A binder at this site on 7,8-dihydroneopterin aldolase from Actinomycetota has to satisfy mixed chemistry: exposed hydrophobic side chains, loops with accessible backbone, and an acidic helix with basic residues nearby. Structures and binding outcomes here are all predicted, and none is measured.

Target: MADLIEIKGIKSFGFHGVFESENIKGQDFFVDVLLELDLTRASVTDDVTDTVNYAEITDLVVEEITGERVALIEKLAGRIATRIKVVFPQVATVSVTVHKPQAPVSAQVKDISVTITR

Starting binder: SSESEEELEELEQALKNKKRVRRNAEERLRKVQEKIEEVREDPDGDEKELKRLEERERRIKRNIAEAERFIAEVRELIAQI

Predicted starting complex, target first:
Amino acid sequence: MADLIEIKGIKSFGFHGVFESENIKGQDFFVDVLLELDLTRASVTDDVTDTVNYAEITDLVVEEITGERVALIEKLAGRIATRIKVVFPQVATVSVTVHKPQAPVSAQVKDISVTITR
Amino acid sequence: SSESEEELEELEQALKNKKRVRRNAEERLRKVQEKIEEVREDPDGDEKELKRLEERERRIKRNIAEAERFIAEVRELIAQI
Repeated sequence: MADLIEIKGIKSFGFHGVFESENIKGQDFFVDVLLELDLTRASVTDDVTDTVNYAEITDLVVEEITGERVALIEKLAGRIATRIKVVFPQVATVSVTVHKPQAPVSAQVKDISVTITR
Repeated sequence: SSESEEELEELEQALKNKKRVRRNAEERLRKVQEKIEEVREDPDGDEKELKRLEERERRIKRNIAEAERFIAEVRELIAQI
């Protein structure tokens, strides 16, 4: 079983969505990131260069939420996951969950989310 | 009319939200540019870190430019009301 870094609840305001009203008004999005990598060396050396800097991950996520609009949160999650793998090739697996709790659906829901693993 | 008043309120809110997003992106840009300068001036500076920072700078500038276009477009719509 691989070691994990988990970042939960990265909040930012974005304009993603299929409806024009979403693209104009925007809404809050929340992102969770789970990184699977080998932390054995970092856990012994206490050296930041032996791990992935979670501050850089959170900055990357905020930039993607506030960046180019997409229709689907599946696409947003995929874009984030792919960029993390490219920037940090030592990450074996990344799971990205995008939450859209204010999604304009007819039913009453607490949350809507999508998880993409790469 | 009341339809025009509702449209104006919606556009003003969109403008406010996008201006806030732009301001936050401008702050992130300044922080990235400051870090780039710090890494460039360090004789032991990490070239891989510098490349990551330069990529972020380019992306943030693109996001700011898009926000500015949106703001200008919305201002034009408001001016027509």

The binder has two helices. Helix 1 lies against target F13, F15, I24 and K25, while helix 2 crosses target D59 and E63 and reaches R83. Each candidate edits the best design so far and is compared with it.

## Candidate 1: K18→L

K18→L, in helix 1, ranks lower and is dropped. Leucine packs against target F15 just as lysine does, while binder F70 shifts from target I24 to R69. A hydrophobic side chain seems natural beside an aromatic ring, but it adds no new partner here.

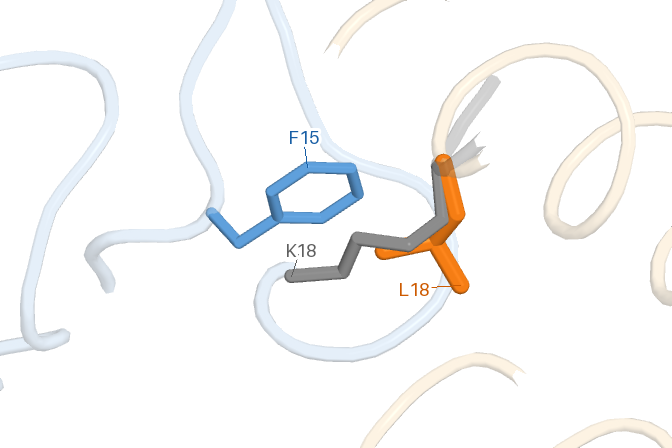
K18→L beside target F15, with the old side chain gray, the new one orange and target residues blue. Only one of the repeated predictions is pictured each time, with dashes for its possible hydrogen bonds; the text goes by what most predictions agree on, which may be fewer bonds.

## Candidate 2: E10→K, R20→A

Together, E10→K and R20→A in helix 1 rank far lower. Binder E10 has a salt bridge with target K25, whereas lysine finds no stable partner. Alanine gives up only R20's glancing contact with target F13. The charge reversal is the likelier culprit, though this pair cannot separate the two.

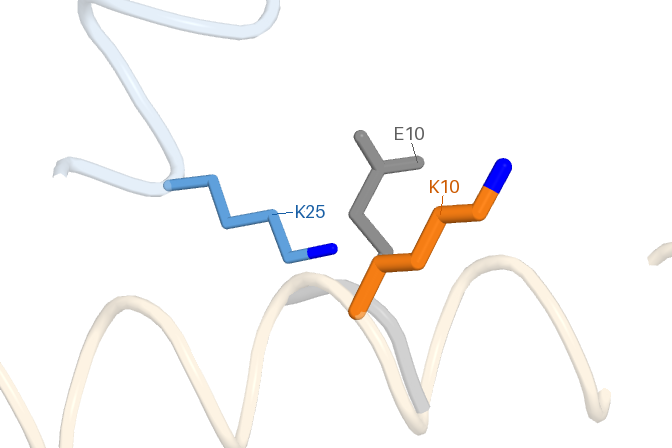
E10→K with target K25.

## Candidate 3: K18→H, E49→R

With K18→H and E49→R, the design is predicted to bind better, and both edits carry forward. Histidine keeps the packing on target F15 and adds a hydrogen bond to the backbone of target I24, a plausible benefit of a ring that is both flat and polar. Position 49, in helix 2, has no lasting target contact before or after. The contacts point to histidine, but its contribution is not isolated.

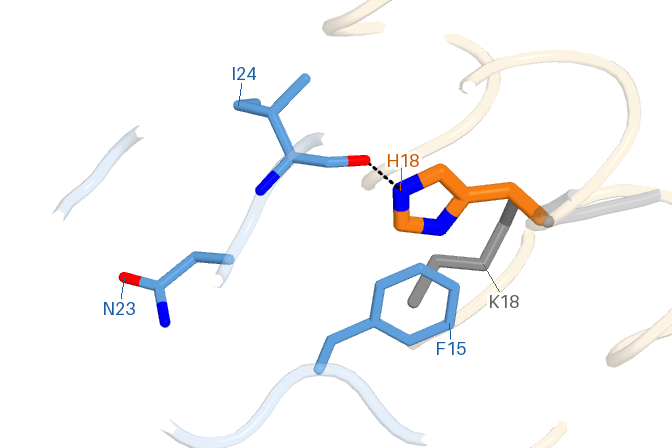
K18→H among target F15, N23 and I24.

## Candidate 4: E10→K

On its own, E10→K ranks far lower. The salt bridge to target K25 disappears again, and no steady contact replaces it. This edit is therefore enough for a large penalty, probably because it swaps an attractive charge pair for two positive side chains.

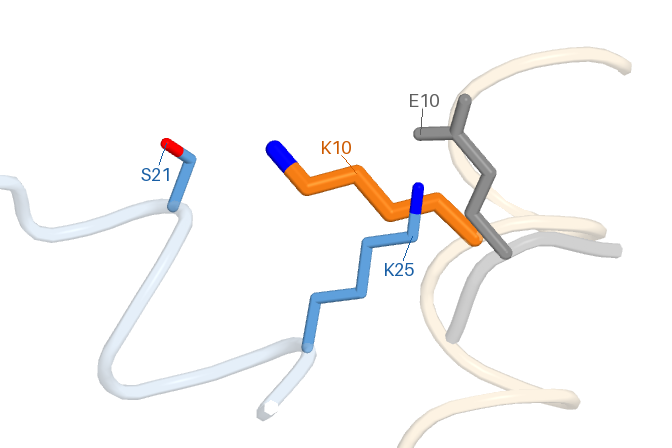
E10→K near target S21 and K25.

## Candidate 5: N63→E

N63→E, in helix 2, is predicted to bind far worse. The asparagine hydrogen-bonds to the backbone of target E63 and rests against target G67. With glutamate, the binder cannot be placed reliably, so there are no new contacts to read. Glutamate lacks the amide's hydrogen-bond donor and brings negative charge to an acidic patch, either of which could hurt.

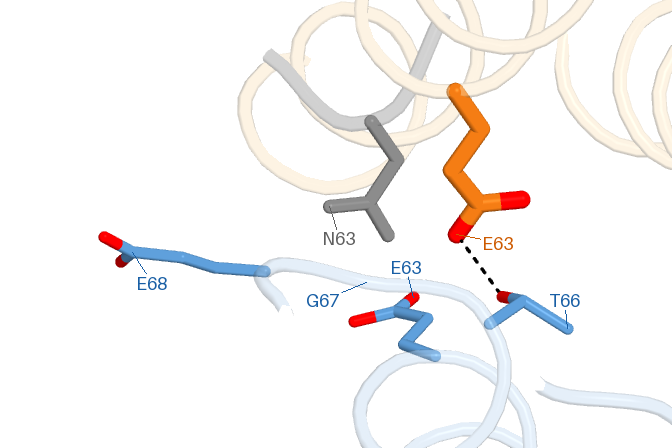
N63→E with target E63, T66, G67 and E68.

## Candidate 6: H18→W, R56→K

The combination of H18→W and R56→K ranks far lower. It replaces the histidine that contacts target F15 and I24, along with the helix 2 arginine that forms salt bridges with target D59 and E63. The resulting placement is too uncertain to interpret. Tryptophan may be too bulky, but neither edit can be blamed individually.

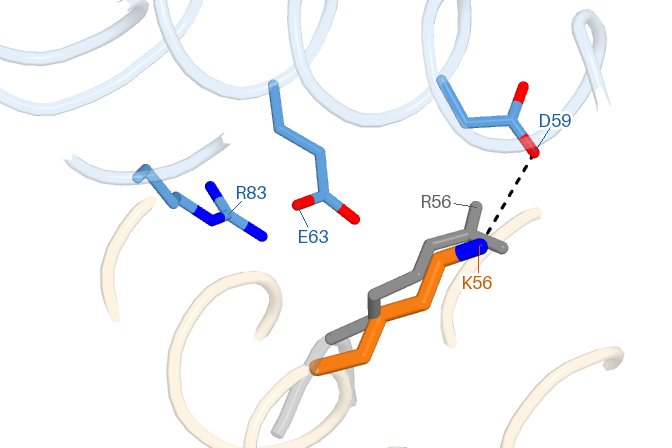
R56→K beside target D59, E63 and R83.

## Candidate 7: I60→T

I60→T ranks lower. In helix 2, isoleucine packs against target E63, which the smaller, more polar threonine only grazes. Even a glutamate has nonpolar carbons to cover, and isoleucine probably covers them better.

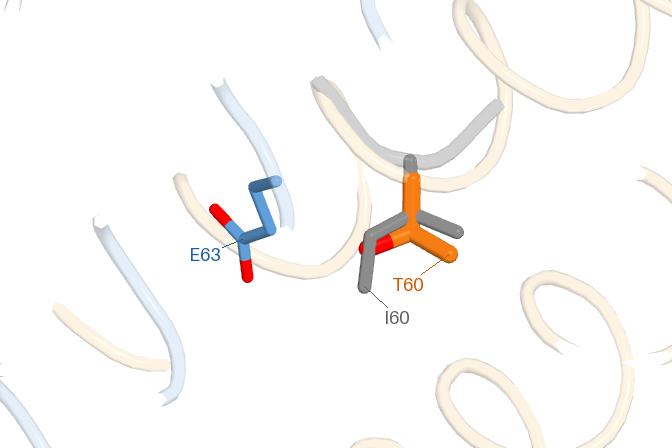
I60→T against target E63.

## Candidate 8: R56→S

R56→S leaves the ranking about level and is not kept. Serine trades the salt bridges to target D59 and E63 for a hydrogen bond to E63, and binder V21 regains contact with target F13. Those bridges look important but seem replaceable, perhaps because exposed charges are already well satisfied by water.

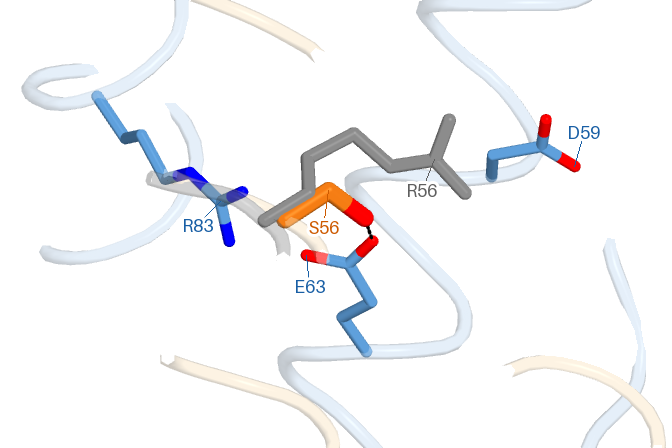
R56→S with target D59, E63 and R83.

## Candidate 9: A14→T

A14→T, in helix 1, is predicted to bind far worse. Both residues pack on target I24, but with threonine, binder N17 loses its hydrogen bond to the backbone of target K25. Binder N63 and E66 also lose their packing on target G67 and E68. This suggests a tight spot where extra bulk displaces the binder.

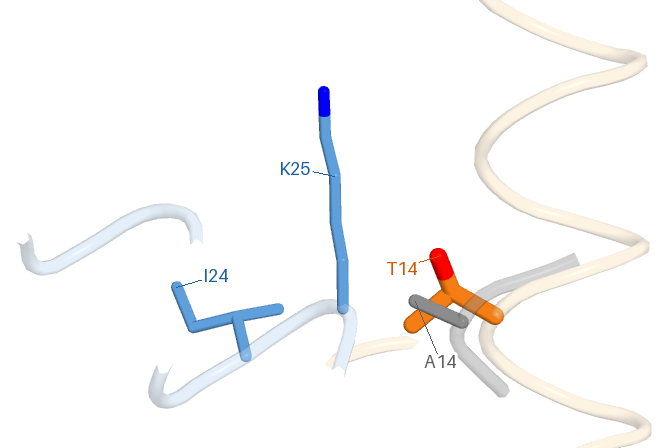
A14→T next to target I24 and K25.

## Candidate 10: R56→K, E73→V

Pairing R56→K with E73→V in helix 2 ranks far lower. Lysine loses the arginine's salt bridges and merely brushes target E63. Valine removes a negative charge near target E20 but hardly reaches target I24. New salt bridges form elsewhere, while binder N17 loses its backbone hydrogen bond. Since serine is tolerated at 56, the missing arginine bridges alone are an unlikely explanation, and the cause remains unclear.

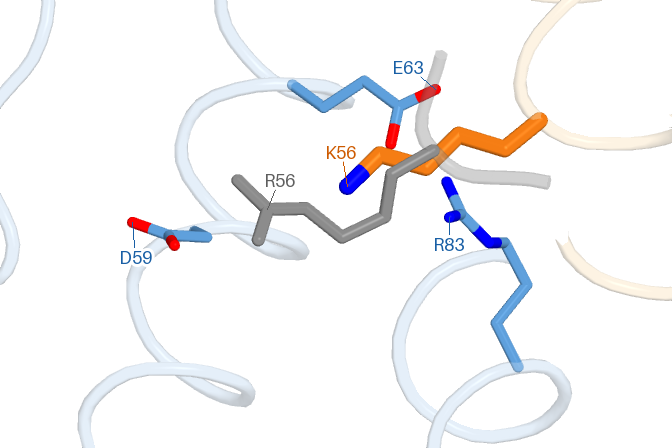
R56→K near target D59, E63 and R83.

## Candidate 11: E10→R, E66→N

E10→R with E66→N ranks lower. Like lysine, arginine at 10 forfeits the salt bridge to target K25. In helix 2, E66 packs on target E68 and hydrogen-bonds to the backbone of target R69, whereas the shorter asparagine just skims E68. Either loss could contribute.

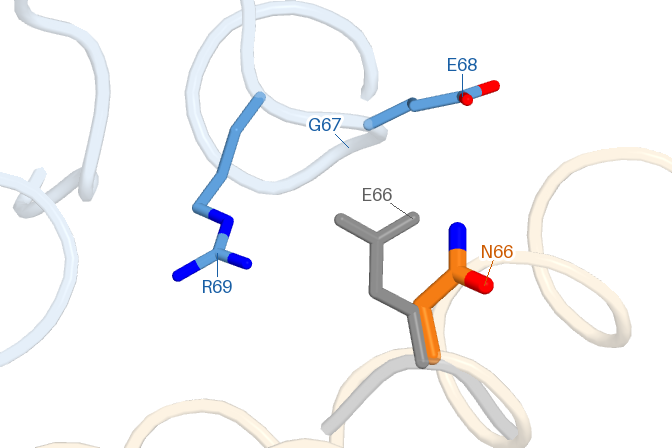
E66→N along target G67, E68 and R69.

## Candidate 12: H18→Q, R52→Q

The edits H18→Q and R52→Q are predicted to bind worse. Glutamine at 18 still packs on target F15 but misses the backbone of target I24. In helix 2, R52 has a salt bridge to target E56 and packs on target V87 and F88; glutamine exchanges all this for a hydrogen bond to the V87 backbone. Both positions give something up, so the cost cannot be assigned to one.

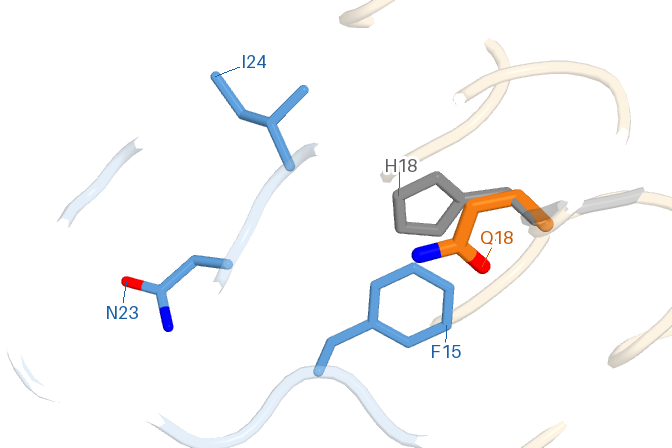
H18→Q with target F15, N23 and I24.

## Candidate 13: R59→V

R59→V, in helix 2, ranks higher and carries forward. The arginine has a salt bridge to target E64 but also sits close to the positive target R83. Valine keeps the packing on R83 without that like charge, and binder E55 now forms a salt bridge with R83. Relieving the repulsion and gaining this pair apparently outweigh the lost bridge.

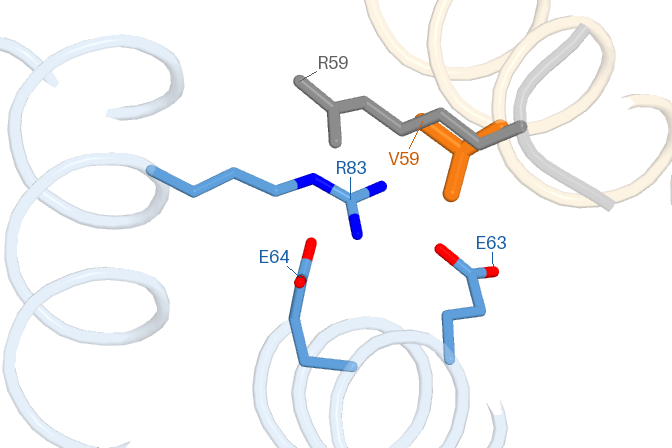
R59→V among target E63, E64 and R83.

## Candidate 14: A25→N

A25→N, in helix 1, ranks lower. Alanine has no steady target contact, and asparagine gains only a faint one with target T66, while binder R28 loses its hydrogen bond to that threonine. The larger side chain may interfere with its neighbor.

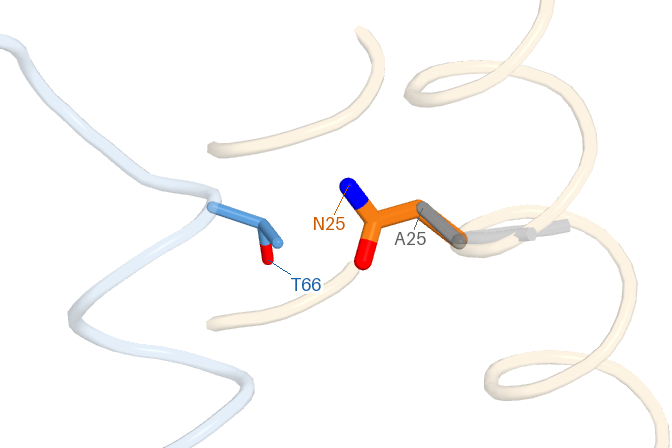
A25→N near target T66.

## Candidate 15: A14→M, N63→H

Combining A14→M and N63→H is predicted to bind far worse. Methionine still packs on target I24, and histidine keeps asparagine's contacts while adding packing on target E63. However, binder H18 loses its backbone hydrogen bond, and binder E73 loses a salt bridge to target R69. Crowding at 14 would fit the threonine result, though histidine at 63 may share the cost.

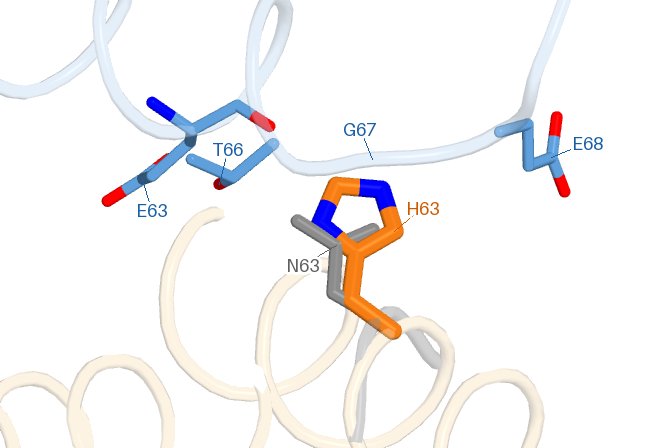
N63→H beside target E63, T66, G67 and E68.

## Candidate 16: L77→M

L77→M, in helix 2, ranks about the same and is not kept. Either hydrophobic side chain packs on target I24. Binder E73 loses its salt bridge to target R69 with little apparent effect.

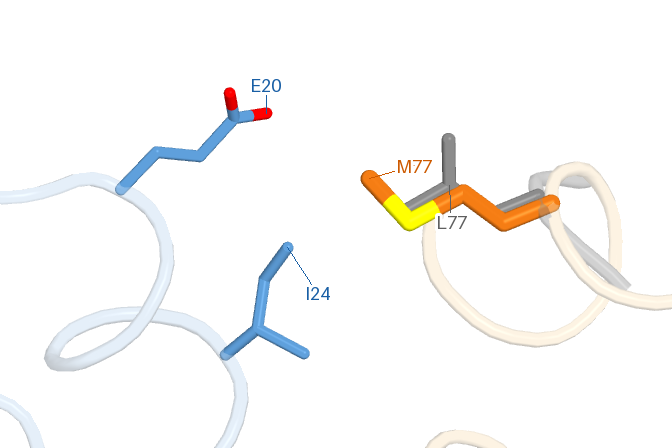
L77→M with target E20 and I24.

## What this target wants

The best design overall is candidate 13, carrying K18→H, E49→R and R59→V. It ranks far higher than the start, with a confidently predicted interface.

Final binder: SSESEEELEELEQALKNHKRVRRNAEERLRKVQEKIEEVREDPDGDEKRLKRLEERERVIKRNIAEAERFIAEVRELIAQI

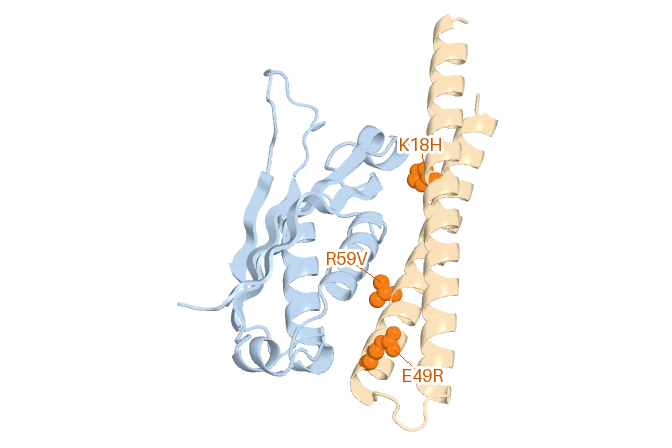
The final complex, with the target pale blue, the binder pale orange and side chains that differ from the start as orange spheres.

On binder helix 1, the predictions favor an acid at 10 facing target K25 and a small alanine at 14 against target I24. Histidine at 18 combines packing on target F15 with a backbone hydrogen bond, although it is only tested alongside other edits. Binder N17, V21 and R28 supply further contacts but are never varied.

On helix 2, they favor an uncharged valine at 59 against target R83, with binder E55 nearby to pair with it. They also favor isoleucine at 60 over target E63 and asparagine at 63 bonding to the target backbone. Position 56 accepts arginine or serine, and 77 accepts leucine or methionine.

The predictions argue against positive charge at 10 or 59, negative charge at 63, a smaller polar residue at 60, and added bulk at 14 or 25.